A phenylalanine with a methionine one helical turn away is the landmark of this site on a PaaI family thioesterase from Algiphilus. Beside it are an arginine and a stretch of loop that mixes polar and greasy side chains. The binder is a helical minibinder of 89 residues.

Target sequence: MTDNPYQTMAQRFLEAIPHNQALGIALVDLQRGRARCRLPGKPALQGDPERGLYFPSVLLTLADAASGVAFVSALNEMVSVATLDLRIDYLRPVSVAEALVVDAHCYRCSGDVGFVQCDIHAEDAGAHAARVTASFMRRATRPGAAR

Starting binder: PSAEEARRDLEELLALLRELRALFRRGGGRLDEREIEEPFRKLRAIARRNAGNEFIRQMAQIIVMFAEEQLMTEKIFDEMEGFLKKELA

This is the structural model for those sequences.
Amino acid sequence: MTDNPYQTMAQRFLEAIPHNQALGIALVDLQRGRARCRLPGKPALQGDPERGLYFPSVLLTLADAASGVAFVSALNEMVSVATLDLRIDYLRPVSVAEALVVDAHCYRCSGDVGFVQCDIHAEDAGAHAARVTASFMRRATRPGAAR
Amino acid sequence: PSAEEARRDLEELLALLRELRALFRRGGGRLDEREIEEPFRKLRAIARRNAGNEFIRQMAQIIVMFAEEQLMTEKIFDEMEGFLKKELA
Repeated sequence: MTDNPYQTMAQRFLEAIPHNQALGIALVDLQRGRARCRLPGKPALQGDPERGLYFPSVLLTLADAASGVAFVSALNEMVSVATLDLRIDYLRPVSVAEALVVDAHCYRCSGDVGFVQCDIHAEDAGAHAARVTASFMRRATRPGAAR
Repeated sequence: PSAEEARRDLEELLALLRELRALFRRGGGRLDEREIEEPFRKLRAIARRNAGNEFIRQMAQIIVMFAEEQLMTEKIFDEMEGFLKKELA
């Protein structure tokens, strides 16, 4: 069924942001408070051409995108959010020959703030590439909306 | 809200989306902040009075977010209209 407007629009949001578009981040699954994204591997994403390993900032970008979507889906609203804090533990380097899969879970929403755990794995090997903890704030209505 | 009120709000969502689309086209693919102020007020009001109708609330919020962030495209307008028309059918 293609009649889930929330997931469809979340995918369009990810595709429309030029930074995400350049990376090729795809939303694979979205449930309330949980998002799975996939990043296909490609040579342009390597930070070490001799070893063919993902540049660490690629993992950070992937985690930030998936975690933000997970938080938005937990709010039962469609609103813009901002990253307050994001800590990433790089556990294992991964070759760009492998796709990355990120699973994000918003495990606590408190008012306008959400707390997200996120894990990144190599798709085929299953290697645990990174563990992420993050917090997000829903953005206020655009500045000046009260006027 | 009654089923009749919800249908009326769905019709208003579609009308507001089409209004935004017309503004988008006149603006050369961008939405002018002054011109979207009243449509946004109406969309946010629809979302508030439909707290218990997930589809209407989410669609109203989605339209506001995409327009506010300047993420609208003709394809996205088509998809949003499609969702609303299907619900009204």

The target's helical face presents P5, Y6, T8, M9, R12, F13 and A16, while loops supply N76 through S80 and, further along the chain, R142. The binder meets them mainly with helices 3 and 4. All structures and binding effects here are model predictions, so experiments could tell a different story. Each mutant is compared with the parent sequence, meaning the best design up to that point.

E33D, in binder helix 2, is predicted to be harmless, with no real gain either. The glutamate forms a salt bridge with the target's R142, whereas aspartate, one carbon shorter, keeps no lasting contact with the target. That particular bridge therefore seems dispensable. The parent sequence stays as it is.

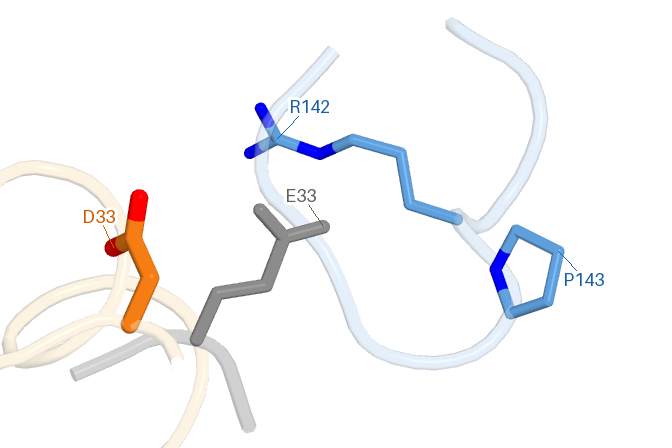
E33D near the target's R142 and P143, with the old side chain in gray, the new one in orange and target residues in blue. Here and below, any dashes link polar atoms that lie close in one sampled model; the description keeps to bonds found in a majority of the models.

L71V is expected to enhance affinity. This position lies in the loop after binder helix 3, and both leucine and valine rest against the target's F13 and A16. With valine, the binder's E69 also reaches F13, and its R44 meets the target's R142. The smaller side chain may cover the same hydrophobic patch while letting its neighbors settle closer. V71 joins the parent sequence.

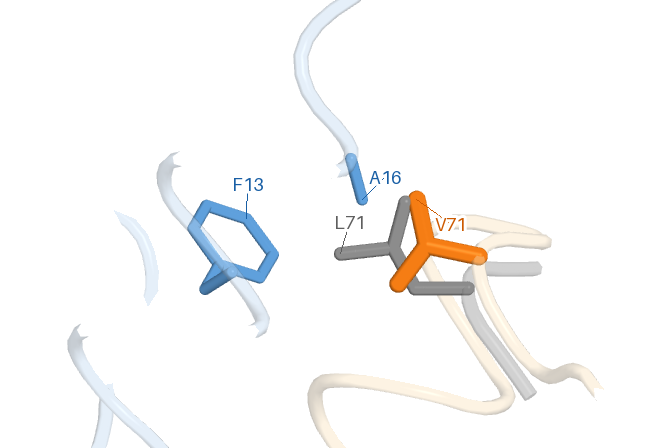
L71V beside the target's F13 and A16.

With F66N, predicted binding is much weaker. In the parent sequence, this helix 3 phenylalanine lies across the target's M9, R12 and F13, and with asparagine the binder can no longer be placed reliably. A small polar amide is probably a poor substitute for a broad ring against methionine, phenylalanine and the carbon stem of arginine. F66 stays.

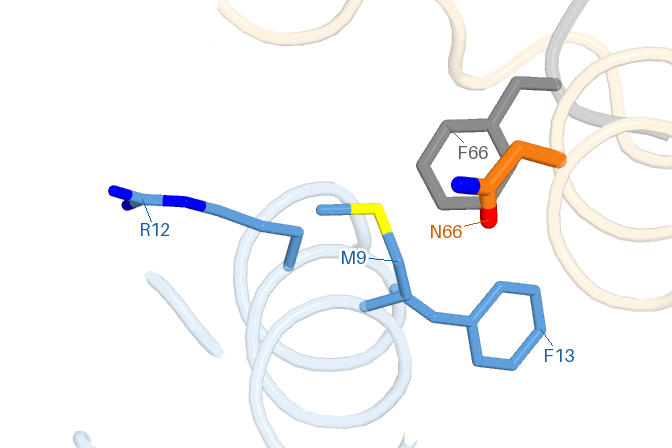
F66N with the target's M9, R12 and F13.

I62W makes a far poorer predicted binder. The isoleucine, also in helix 3, nestles against the target's M9 and M78, while the tryptophan mutant has no dependable binding arrangement. Both side chains are hydrophobic, so the likely trouble is size and shape, with too little room for an indole between the methionines. I62 is retained.

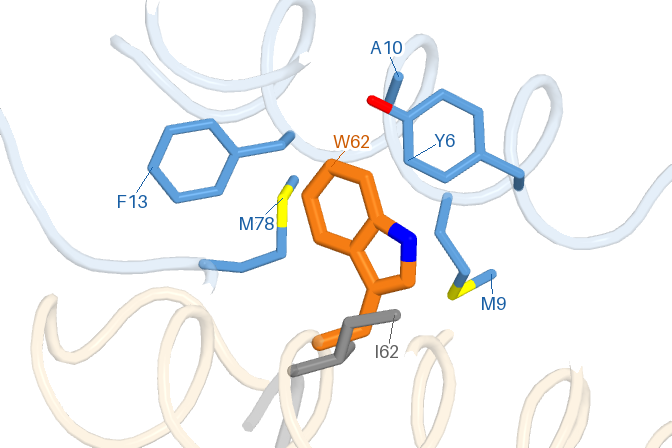
I62W among the target's Y6, M9, A10, F13 and M78.

M65D and E69L together are expected to reduce affinity sharply. In helix 3, M65 contacts the target's F13, M78 and V79, and E69 touches F13, hydrogen bonds to S80 and pairs with R139. The double mutant gives no trustworthy complex. It puts a charge on a greasy patch and also takes away a partner for polar groups, and either could be responsible. Neither edit is kept.

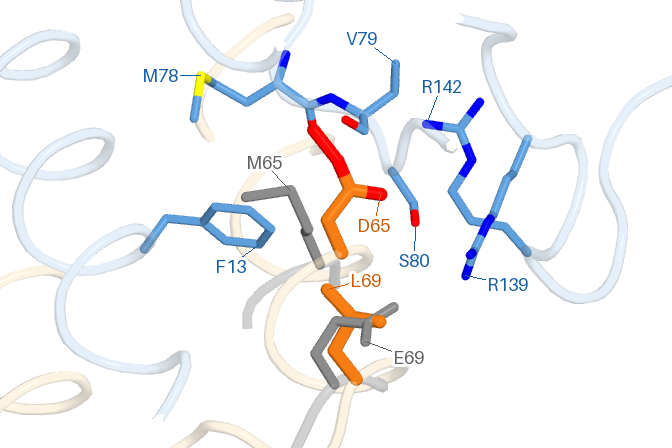
M65D and E69L with the target's F13, M78, V79, S80, R139 and R142.

E54D with M65L gives a better predicted binder. At the near end of helix 3, E54 hydrogen bonds to the target's N76, which the shorter aspartate only grazes in this model. Leucine at 65 keeps the methionine's contacts with the target's F13 and V79 and trades M78 for S80. A less flexible hydrophobic side chain may suit that patch, but the credit cannot be divided between the edits. Both enter the parent sequence.

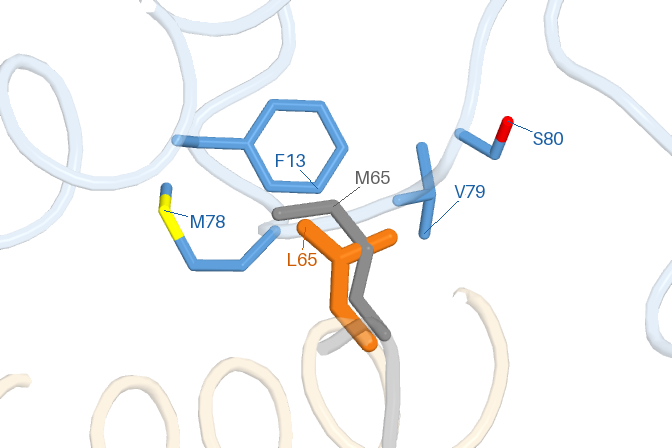
M65L against the target's F13, M78, V79 and S80.

Predicted binding is stronger with Q58H. The helix 3 glutamine touches the target's Y6 and M78 and hydrogen bonds to N76. Histidine keeps Y6, lies against N76 and E77 in place of M78, and hydrogen bonds to the backbone of N76 as well as its side chain. The binder's R57 gains a salt bridge with the target's E77, although the binder's I76 lets go of the target's R12. A flat ring with polar nitrogens seems well matched to a spot between a tyrosine and a polar loop. H58 is carried forward.

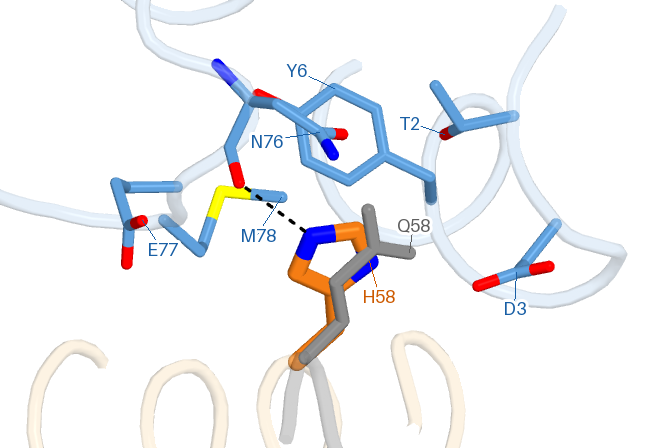
Q58H with the target's Y6, N76, E77 and M78.

The pair R44I and F83T is predicted to be very harmful. In helix 2, isoleucine keeps the arginine's contact with the target's T141 and adds R142. In helix 4, threonine gives up the phenylalanine's hold on the target's P5, T8 and M9. The binder moves, and its F66 and M80 both come off M9. The missing ring is the more obvious suspect, though this mutant cannot separate the edits. Both are dropped.

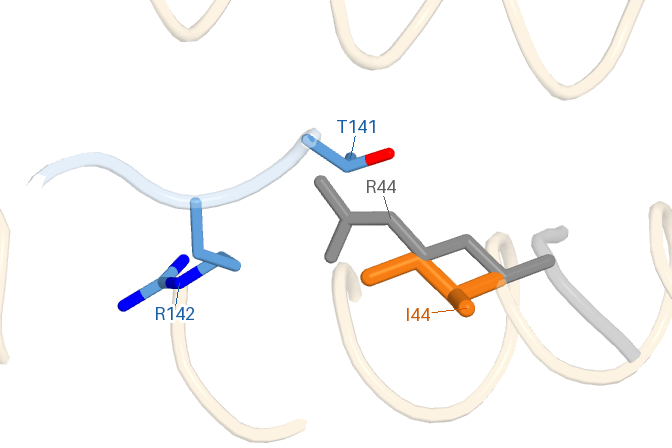
R44I beside the target's T141 and R142.

E79D is expected to reduce affinity. The helix 4 glutamate both lies along the target's R12 and forms a salt bridge with it. Aspartate preserves the bridge but loses the side-by-side contact, and new contacts from the binder's H58 and I76 to the target's M78 and R12 do not make up for it. Length appears to matter here along with charge, and E79 stays.

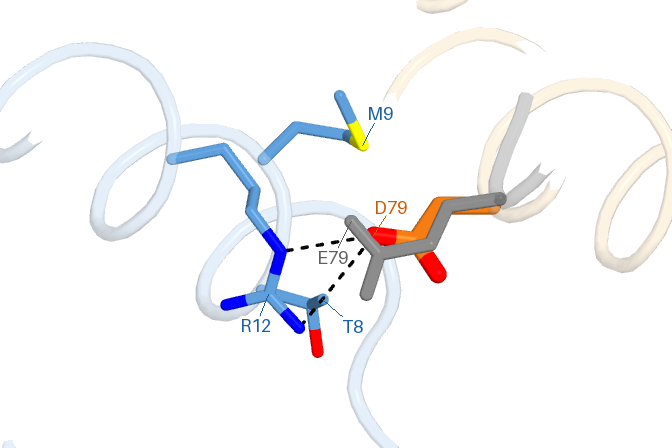
E79D near the target's T8, M9 and R12.

Q61Y is a poorer predicted binder. From helix 3, the glutamine lies against the target's E77 and M78 and hydrogen bonds to E77 and the M78 backbone. Tyrosine touches N76, E77 and M78 but makes none of those bonds. The binder repositions, picking up contacts elsewhere while its R57 loses the bridge to E77 and its H58 loses the N76 backbone. This loop seems to favor well-placed hydrogen bonds over added surface, so the parent sequence keeps Q61.

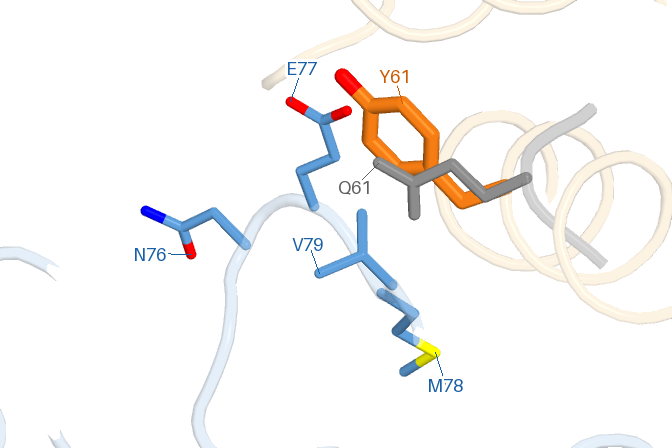
Q61Y along the target's N76, E77, M78 and V79.

R44E is predicted to be helpful. The arginine in helix 2 touches the target's T141, whereas the glutamate has no persistent target contact. The gain shows up nearby, where the binder's E68 now forms a salt bridge with the target's R142. Plausibly, replacing a positive charge with a negative one makes this side of the binder more welcoming to that arginine. E44 becomes part of the parent sequence.

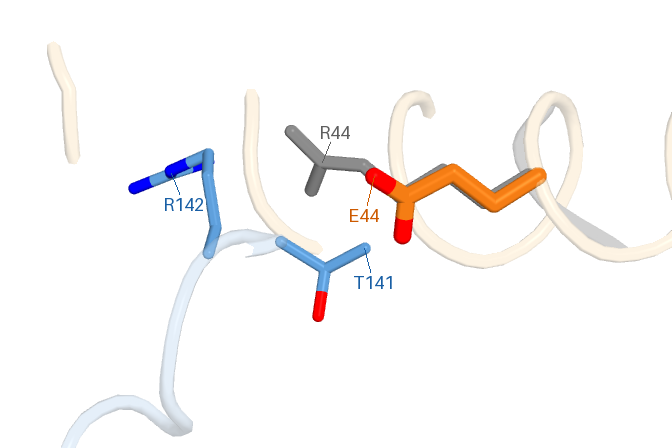
R44E near the target's T141 and R142.

With E37D and F66L combined, predicted binding is weaker. E37 in helix 2 touches the target's A145, while aspartate merely brushes R142. Leucine at 66 hardly reaches the target's F13 and loses M9 and R12, and the binder's M59 and L65 slip off the target's P5 and M78. The lost ring would fit the F66N result, but E37D may contribute too. Neither is adopted.

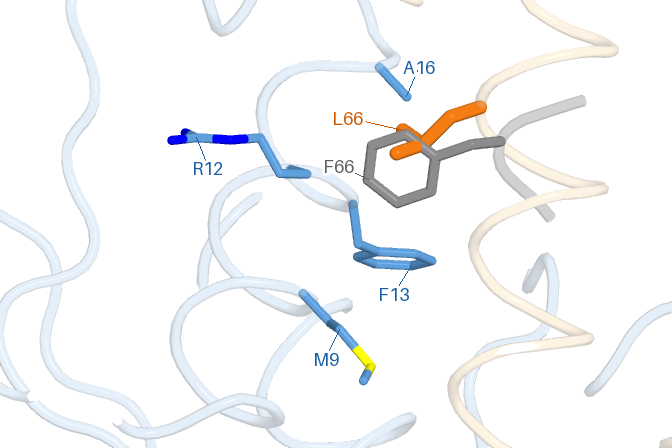
F66L with the target's M9, R12, F13 and A16.

D54N is expected to reduce affinity greatly. In the current parent sequence, the aspartate hydrogen bonds to the target's N76, while asparagine only skims Y6 and N76. The binder's M59, Q61 and L65 also lose their packing against the target's P5, E77 and M78, respectively. Since glutamate could also bond to N76, a carboxylate may be what this position needs, though the size of the penalty is surprising for so small an edit. D54 remains.

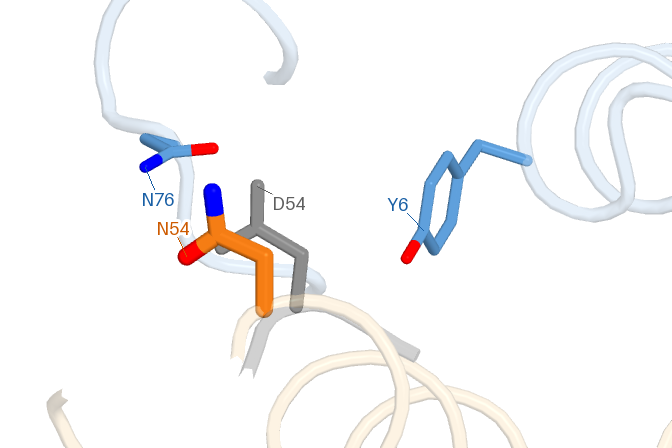
D54N beside the target's Y6 and N76.

F66W is a much poorer predicted binder. Tryptophan keeps the contacts with the target's M9, R12 and F13 and even adds A16, but the binder's M59, Q61 and L65 lose packing against the target's P5, E77 and M78. The larger ring may prop helix 3 away from the surface. Taken with the smaller replacements, this suggests that phenylalanine is close to the ideal size, and it stays.

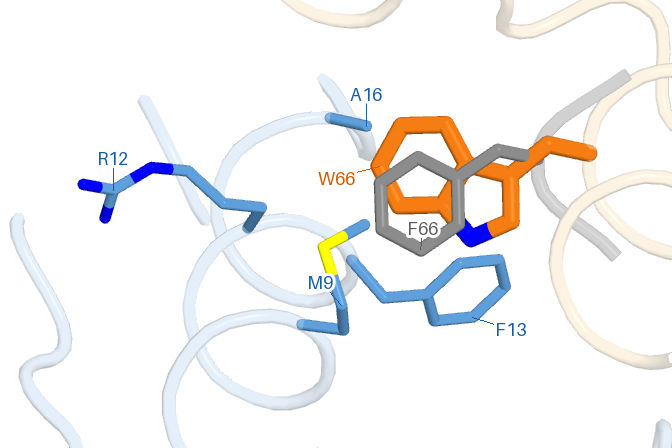
F66W against the target's M9, R12, F13 and A16.

F83H is predicted to be harmful. Where phenylalanine spans the target's P5, T8 and M9, histidine reaches only P5, and the binder's E68 loses its bridge to the target's R142. A smaller, more polar ring presumably covers this largely nonpolar patch less well. The edit is not kept.

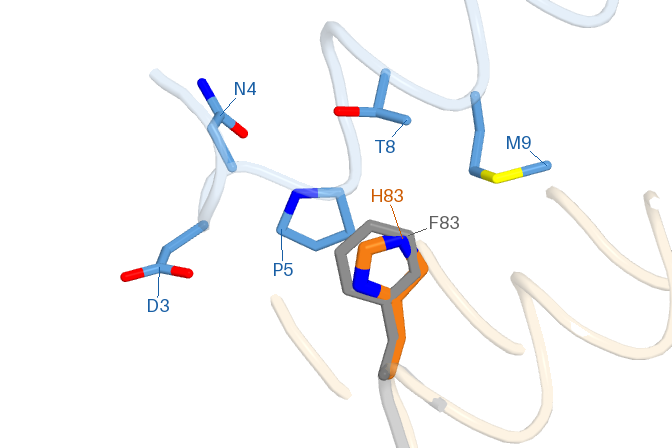
F83H with the target's D3, N4, P5, T8 and M9.

For E79Q, predicted binding is far weaker. Glutamine has the length of glutamate without its charge, and both the salt bridge and the packing with the target's R12 disappear. The binder sits differently, with its M59 and L65 off the target's P5 and M78. Aspartate kept the bridge and cost less, which suggests that charge comes first here and reach second. The parent sequence keeps E79.

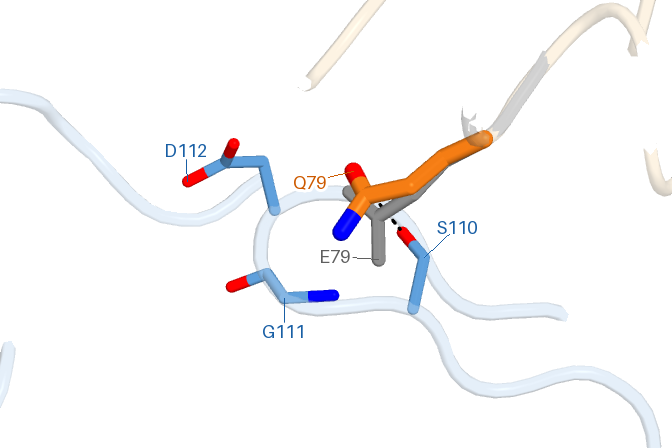
E79Q, with the old binder laid onto the new pose and the target's S110, G111 and D112 drawn.

F83N is expected to reduce affinity severely. Asparagine loses the target's P5 and T8 and scarcely meets M9, and the binder's M59 also leaves P5. This agrees with histidine and with the threonine double mutant, as the position appears to need a large nonpolar face. It also strengthens the suspicion that F83T hurt that earlier pair. F83 is retained.

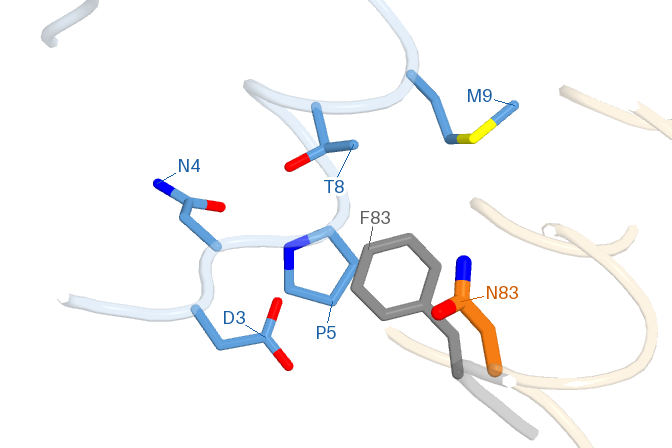
F83N near the target's D3, N4, P5, T8 and M9.

L65Y is predicted to be strongly harmful. Tyrosine keeps the leucine's contacts with the target's F13, M78 and S80 and adds V79, so the contacts alone do not explain the result. A rigid ring or its hydroxyl may fit badly where methionine and leucine are accommodated. L65 stays.

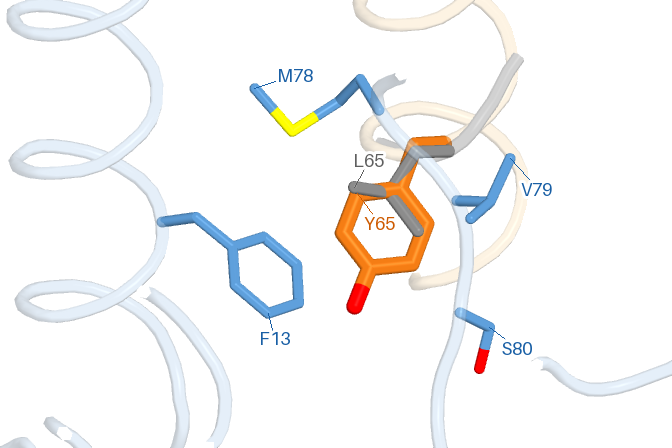
L65Y among the target's F13, M78, V79 and S80.

R57S with M59F, both in helix 3, yields a far poorer predicted binder. Serine loses the arginine's salt bridge with the target's E77 and its hydrogen bond to the N76 backbone. Phenylalanine makes only glancing contact with the target's P5, which the methionine rests against. The binder's D54 and H58 also lose their bonds to the N76 side chain. The polar network seems to unravel, but neither edit can be blamed alone, and both are discarded.

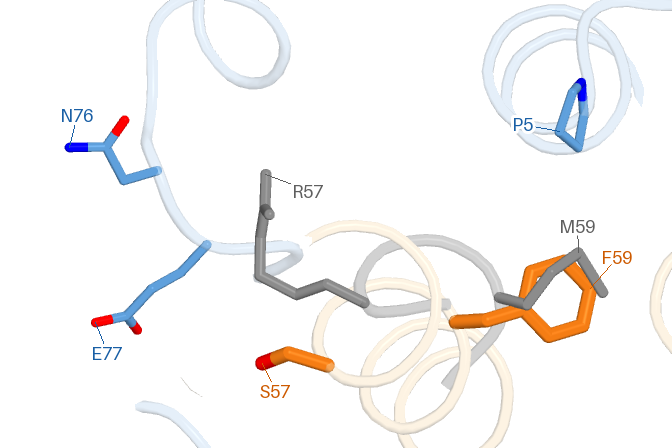
R57S and M59F with the target's P5, N76 and E77.

The best design overall carries R44E, E54D, Q58H, M65L and L71V. It is a far better predicted binder than the starting design, and its interface is modelled with confidence.

Final binder: PSAEEARRDLEELLALLRELRALFRRGGGRLDEREIEEPFRKLEAIARRNAGNDFIRHMAQIIVLFAEEQVMTEKIFDEMEGFLKKELA

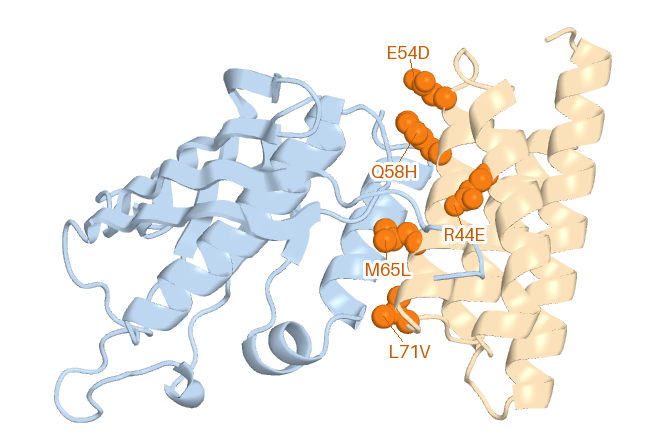
The final complex, with the target in pale blue, the binder in pale orange and the side chains that differ from the start as orange spheres.

The predictions favor a closely fitted hydrophobic center on this target. The binder's F66 covers the target's M9, R12 and F13, and its F83 covers P5, T8 and M9, with phenylalanine preferred over every replacement tried at either position. Around them, modest aliphatic side chains do well: the binder's I62 against the target's methionines, L65 against F13 and M78, and V71 against F13 and A16.

At the edges, the predictions favor specific polar partners. The target's R12 calls for a full-length glutamate at binder position 79. The target's N76 to M78 loop suits an aspartate at 54, a histidine at 58 and a glutamine at 61, probably supported by an arginine at 57. Near the target's R142, an acid at binder position 44 does better than an arginine and coincides with a salt bridge from the binder's E68, while the bridge from position 33 looks optional.

The edits to avoid are bulkier aromatics at binder positions 61, 62, 65 and 66, small or polar replacements for F66 and F83, and amides in place of the acids at 54 and 79. A side chain that touches more of the target is not necessarily a gain, since several such mutants have weaker predicted binding than their parent sequence.